A binder at this site has two kinds of surface to satisfy: a helix studded with charged and polar side chains, and a neighbouring strand that offers backbone hydrogen bonds amid small, partly nonpolar residues. The target is an antibiotic biosynthesis monooxygenase from Actinomycetes, possibly a single domain of it, and the binder is a nanobody. All structures and effects on binding described here are computational predictions, not measurements.

Target sequence: MYARVSTYEGSAEDYDRGLEKMKSDIVPQVNDMPGCKGILSMVDRSSGRSLSITLWDSEDAMASTREHANRVRSDAAASTGATITNVAEYEVGVAELS

Starting nanobody: QVQLQESGGGLVQAGGSLRLSCAVSGSVFSIDKVDWYRQAPGKQRELVASLFRSGSTDYADSVKGRFTITRDNAKNTVYLQMNSLKPEDTAVYYCHALVLLTPGGRSYPSYWGQGTQVTVSS

This is the structural model for those sequences.
């Protein structure tokens, strides 16, 4: 399992304002990409820094979606006034939700 | 140490043209994506144009057919050709890039230019 992690700077207010659009527009687009296994979105309310994590069942699925993900990410950041600061790719050692 | 430097902004009459330049300098292995954003006073920043590593492009509906993003690989510079300019195009234009610093790297840090003012008079 593989992950793409996107980091944003902004405000907690901007993050909250974007949540409904994220659920209605962004999440369905990402979930429809081949090999997608999930998405996490999280915010540090004291700093306004946020993370988006997308999960992929293979390295190839993650790589093949990179260009589409770049497009979606830029649109989301622009609409909320958030600034993209980094994108990084990882192999997942453990993924467990209980 | 990656830096983005914009140039080519200024005052132009409606219907005129400008070409913005974004020079990428520093230790960069490759550029994954370059964007142009703009922000008018009192407005949110909006994505105007994108150029991807594959060479594909994408444009905001408000600029399609009027703006063209291109790259000169020899100069490591990205251009935004803006034609048929309207007063509504008045904004500060920002260059943004996701870059790969080293071969085989898995991190694509983001860099921003400081912006260049474009003013379109009627």
């Amino acid at each position: 399992m593989y992950a793409r992690v996107s980091t944003y700077e902004g405000s907690a207010e901007d993050y909250d304002r974007g949540l409904e659009k994220m659920k209605s527009d962004i999440v369905p687009q990402v979930n429809d990409m081949p090999g997608c296994k999930g998405i996490l979105s999280m915010v540090d309310r004291s700093s306004g820094r946020s993370l988006s994590i997308t999960l992929w069942d293979s390295e190839d699925a993650m790589a093949s979606t990179r260009e589409h993900a770049n497009r979606v990410r830029s649109d989301a950041a622009a609409s909320t006034g958030a600034t993209i600061t980094n994108v990084a790719e990882y192999e997942v050692g453990v993924a467990e939700l209980s | 140490q990656v830096q983005l430097q914009e140039s080519g902004g200024g005052l132009v009459q409606a219907g005129g043209s400008l070409r913005l330049s974004c020079a990428v300098s520093g230790s960069v292995f490759s550029i994954d994506k370059v964007d142009w954003y703009r922000q008018a006073p009192g407005k949110q920043r909006e994505l105007v144009a994108s150029l991807f590593r594959s060479g594909s492009t994408d444009y905001a509906d408000s600029v399609k057919g009027r703006f063209t993003i291109t790259r000169d690989n020899a100069k490591n510079t990205v251009y935004l050709q803006m034609n048929s300019l309207k007063p509504e195009d008045t904004a500060v234009y920002y260059c943004h890039a996701l870059v790969l610093l080293t071969p085989g790297g898995r991190s694509y840090p983001s860099y921003w230019g400081q912006g260049t003012q474009v003013t379109v008079s009627s």

Residues are numbered sequentially along each chain, not by an antibody scheme. At the outset, the nanobody's CDR1 and CDR2 loops face the target's helix from Arg66 to Ser74, while CDR3 pairs with the strand from Thr83 to Glu89.

The first candidate, K33F+S107T+S110D, ranks far lower than the starting design. In that design, Lys33 of CDR1 rests on the target's Asn70 and hydrogen-bonds to Ser74, while Ser107 and Ser110 of CDR3 bond to the strand. Phenylalanine cannot replace the lysine's hydrogen bond, but with three swaps and no reliable model of the complex, the cause cannot yet be assigned.

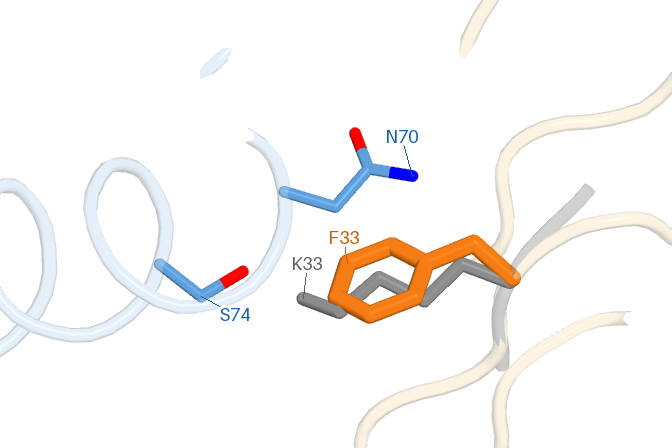
K33F overlaid on the earlier pose near Asn70 and Ser74, with the old side chain gray, the new one orange and target residues blue. Here and below, any dashes link polar atoms that lie close in one sampled model; the discussion ignores those that don't recur across predictions.

S110D alone is expected to reduce affinity sharply, enough to account for the preceding result. Ser110 lies against the target's Thr85, pairs with its backbone and bonds to the backbone of Ile84. The variant finds no dependable placement, plausibly because a carboxylate here must shed water and approach carbonyl oxygens to which it cannot donate a hydrogen bond.

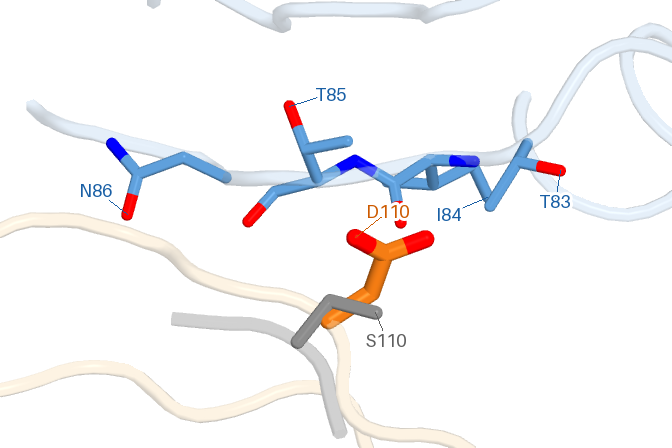
S110D overlaid on the earlier pose, with the target's Thr83 through Asn86.

P109A, next door in CDR3, gives a poorer predicted binder whose position on the target is uncertain. Pro109 only grazes the target's Thr85 and Asn86, so direct contact explains little. Its ring may instead hold the loop in a shape suited to strand pairing.

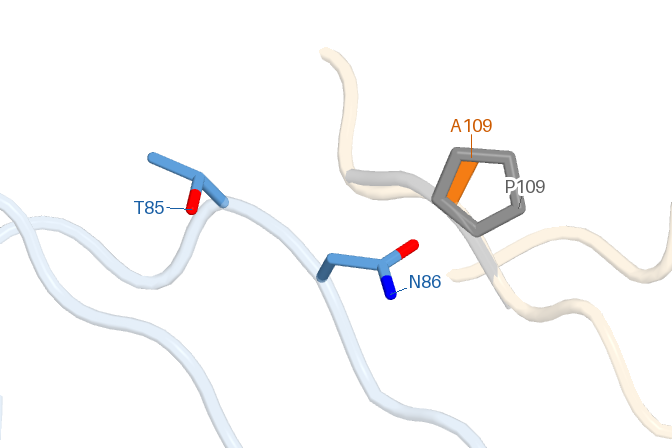
P109A overlaid on the earlier pose, beside the target's Thr85 and Asn86.

With S107T, predicted binding is essentially unchanged. The serine's hydrogen bond to the target's Asn86 gives way to threonine packing against Ala88, and framework Arg45 gains a bond to the target's Thr83. The exchange appears even, and the swap is not kept.

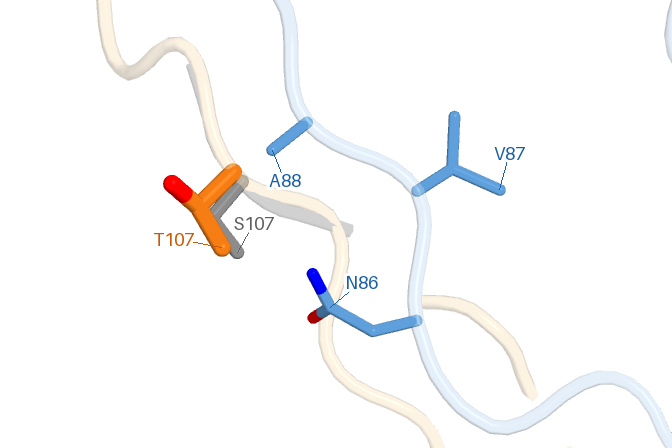
S107T beside the target's Asn86, Val87 and Ala88.

The candidate carrying L98Y is expected to be a much weaker binder. Leu98 of CDR3 makes a nonpolar contact with the target's Val87. No credible complex emerges with tyrosine, suggesting that its longer, rigid, hydroxyl-tipped side chain does not fit the same space.

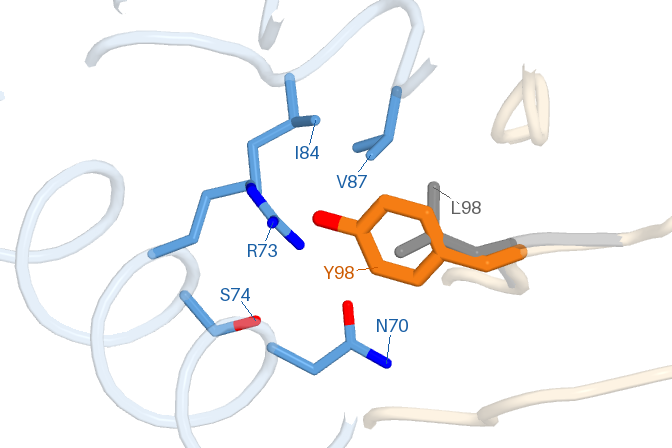
L98Y overlaid on the earlier pose, among the target's Asn70, Arg73, Ser74, Ile84 and Val87.

R106N is expected to enhance affinity and becomes the best design so far. Arg106 of CDR3 forms a salt bridge with the target's Glu59 and pairs with the backbone of Glu89. Asparagine gives up the bridge, keeps the pairing and adds a hydrogen bond to the Glu89 backbone, while framework Leu47 loses contact with the target's Ser74. A short amide fastened to the strand may be worth more here than arginine's ion pair.

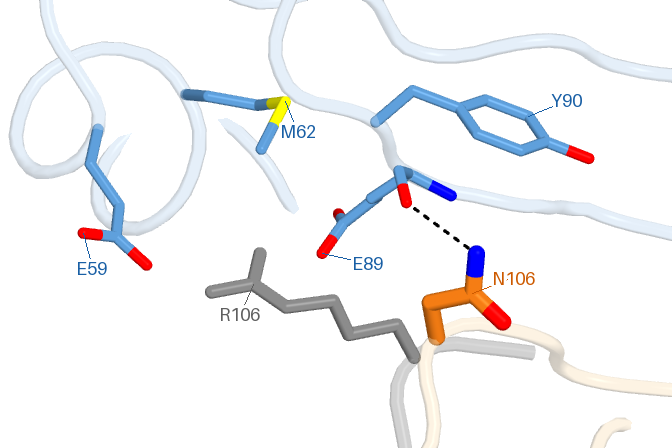
R106N with the target's Glu59, Met62, Glu89 and Tyr90.

Built on that design, D32Y+S54R+D58L ranks far lower and yields no trustworthy pose. It replaces three polar partners of the target's helix: Asp32 of CDR1 bonds to Asn70, and in CDR2 Ser54 bonds to Glu67 and Asp58 forms a salt bridge with Arg71. Added bulk or lost polar pairing could be responsible, but the swaps cannot be separated.

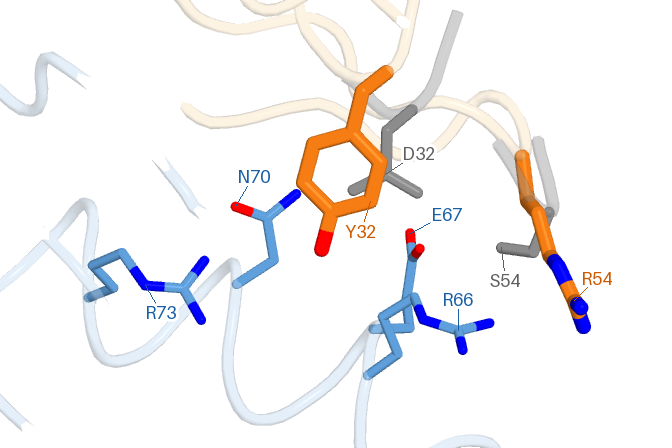
D32Y and S54R near the target's Arg66, Glu67, Asn70 and Arg73.

Predicted binding is also greatly reduced by K33Q+S54K+N106E, again without a settled complex. Lys33 loses its charge beside the target's Asn70 and Ser74, a long side chain replaces the serine bonded to Glu67, and an acid enters near Glu59 and Glu89. Repulsion from those two glutamates is conceivable, though no single swap can be blamed.

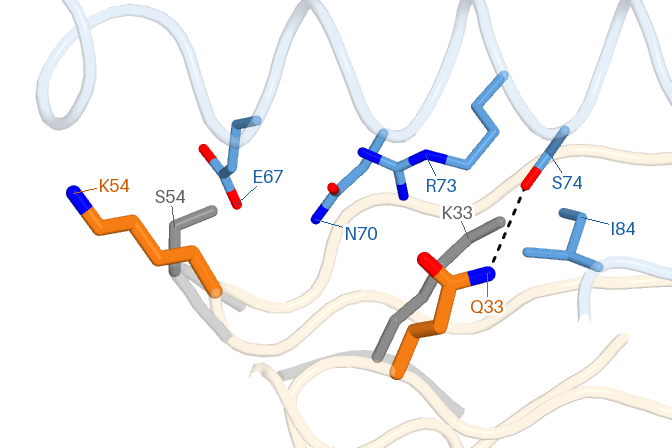
K33Q and S54K near the target's Glu67, Asn70, Arg73, Ser74 and Ile84.

Y108W produces a far better predicted binder and is carried forward with R106N. Tyr108 of CDR3 pairs with the backbone of the target's Val87 and lies on its side chain. Tryptophan preserves both contacts and also covers Arg66 and Glu89, so its broader ring probably buries more surface between helix and strand. Contacts along the helix shift too, with the nanobody's Lys33 and Phe52 now packing against Ser74.

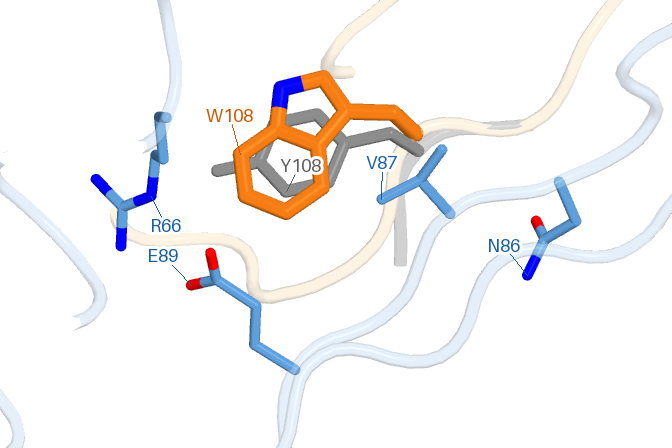
Y108W against the target's Arg66, Asn86, Val87 and Glu89.

Adding S107E improves predicted binding further, making this the best design so far. In the preceding design, Ser107 simply rests on the target's Ala88. Glutamate retains that contact, lies along Asn86 and hydrogen-bonds to it. Its length seems to allow packing and bonding together, whereas serine and threonine each manage one at a time.

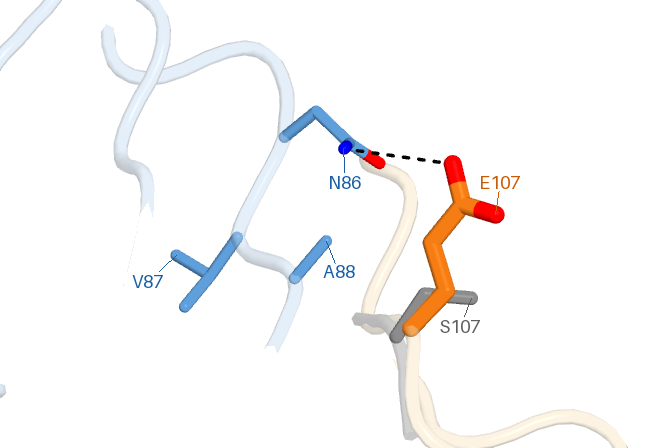
S107E beside the target's Asn86, Val87 and Ala88.

N106K ranks about level with that design and is set aside. Lysine keeps the backbone pairing with the target's Glu89, packs on that residue and restores the salt bridge to Glu59. However, it loses asparagine's extra hydrogen bond and brings positive charge close to the target's Arg66, so the gains and costs may cancel.

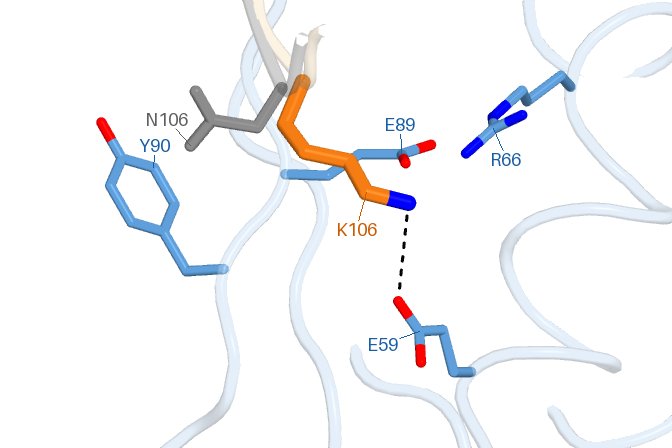
N106K among the target's Glu59, Arg66, Glu89 and Tyr90.

D32L is expected to weaken binding severely, and the model cannot place the variant with confidence. Asp32 now bonds to the target's Asn70 through backbone, which leucine could in principle preserve, so the contact alone does not explain the result. A branched nonpolar group may suit this polar setting badly, or may distort CDR1.

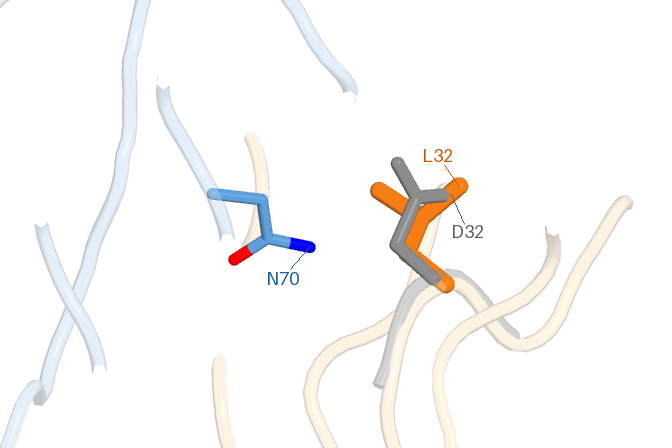
D32L overlaid on the earlier pose, beside the target's Asn70.

The combination R53M+N106K+S110A ranks higher and becomes the best design so far. In CDR2, Arg53 only brushes the target's Glu67, and methionine makes no lasting contact. Lys106 again bridges to Glu59. Ala110 loses a hydrogen bond to the backbone of the target's Thr85 but keeps the strand pairing and packing there. Elsewhere, the nanobody's His96 settles against the target's Ile84 and Gln44 bonds to Asp14, while Ser54 stops packing on Glu67. Since N106K alone is neutral, the gain probably involves one or both of the other swaps.

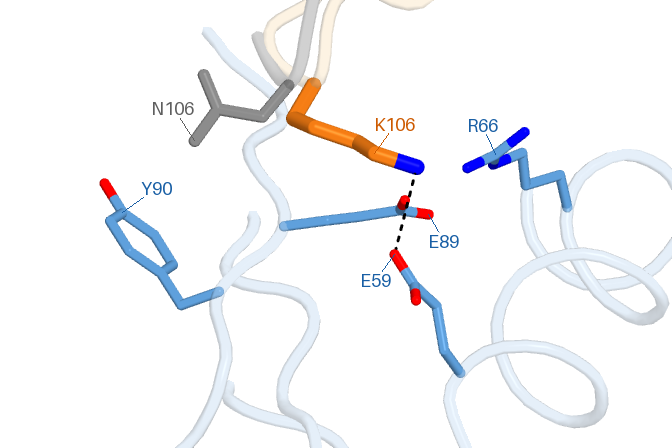
N106K in the combined candidate, with the target's Glu59, Arg66, Glu89 and Tyr90.

On this background, A110D is a much poorer predicted binder. Aspartate still touches the target's Thr85, but the backbone pairing breaks and the nanobody's His96 leaves Ile84. A new bond from Asp32 to the target's Asn70 does not compensate. These losses support the inference that a carboxylate here disrupts the joining of the two strands.

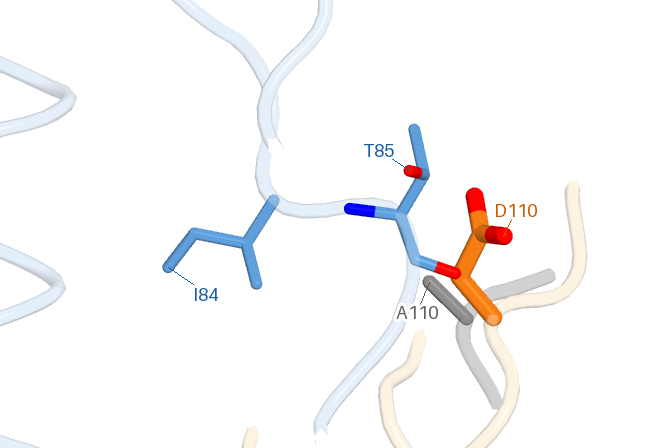
A110D beside the target's Ile84 and Thr85.

S56Q leaves predicted binding much as it is and is not adopted. Ser56 of CDR2 scarcely reaches the target's Arg71, whereas glutamine packs on it and forms a hydrogen bond. Fixing two flexible, well-hydrated side chains may cost about as much as the contact returns.

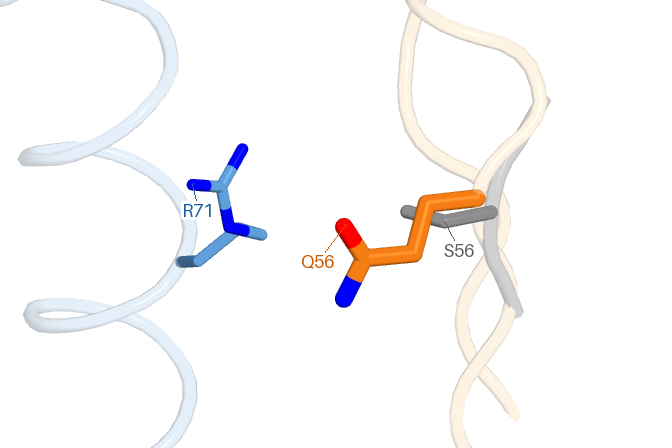
S56Q next to the target's Arg71.

D32S likewise ranks about the same, so aspartate stays. Serine keeps the backbone hydrogen bond to the target's Asn70 and adds another through its side chain. Set beside the leucine result, this suggests that the position needs a small polar residue but not necessarily a charge.

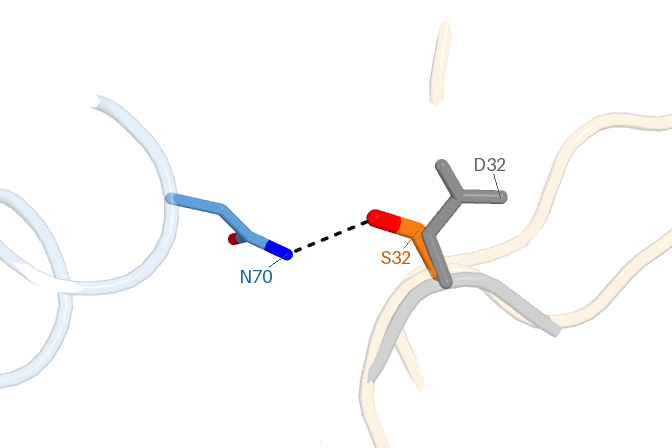
D32S next to the target's Asn70.

A110S, which restores the original serine, is expected to reduce affinity. The hydroxyl bonds to the backbone of the target's Ile84 and Thr85, and the nanobody's Asp32 and Arg45 gain bonds to Asn70 and Thr83, but His96 no longer packs on Ile84. This reversal isolates a benefit from alanine, perhaps because its methyl group is cheaper to bury and lets His96 sit close.

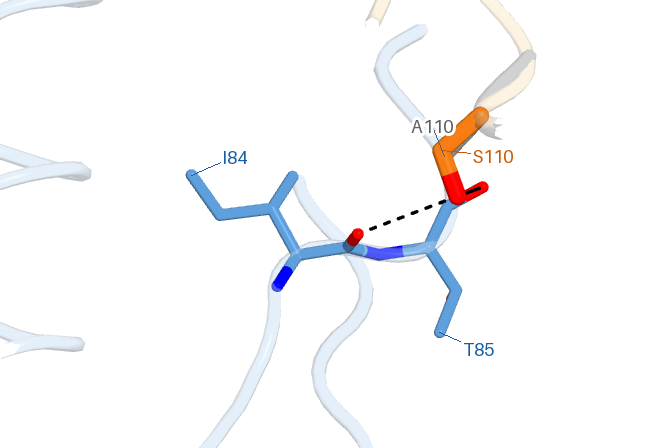
A110S beside the target's Ile84 and Thr85.

The best design overall therefore carries R53M+N106K+S107E+Y108W+S110A relative to the rest of the starting nanobody, with the asparagine at 106 being an intermediate on the way from arginine to lysine. It is expected to be a far stronger binder than the start, and its interface is modelled with confidence.

Final nanobody: QVQLQESGGGLVQAGGSLRLSCAVSGSVFSIDKVDWYRQAPGKQRELVASLFMSGSTDYADSVKGRFTITRDNAKNTVYLQMNSLKPEDTAVYYCHALVLLTPGGKEWPAYWGQGTQVTVSS

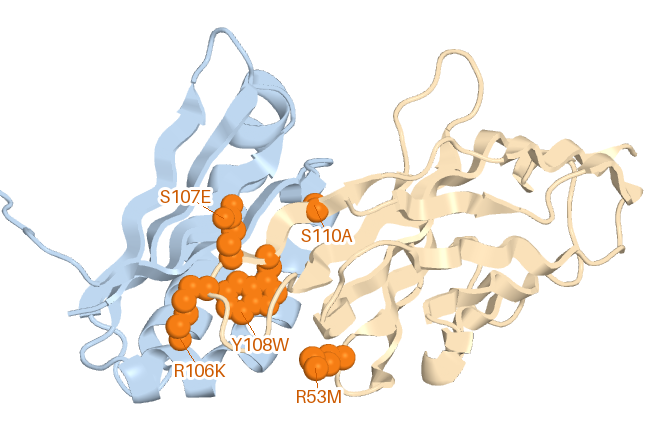
The final complex, with the target pale blue, the nanobody pale orange and side chains that differ from the start as orange spheres.

The predictions favor a binder whose CDR3 pairs with the backbone of the target's Thr85, Val87 and Glu89. Along that loop, they favor a broad tryptophan at 108 over the target's Arg66, Val87 and Glu89, glutamate at 107 reaching Asn86, and a small alanine at 110. Leu98 and Pro109 are best retained, and position 106 accepts asparagine or lysine. Facing the helix, the binder's position 32 suits a small polar residue, while Lys33, Phe52 and Ser54 supply contacts whose individual worth is untested. The swaps to avoid are aspartate at 110, tyrosine at 98, leucine at 32 and alanine at 109. Extra hydrogen bonds alone do not reliably improve predicted binding, which fares best when close packing accompanies intact strand pairing.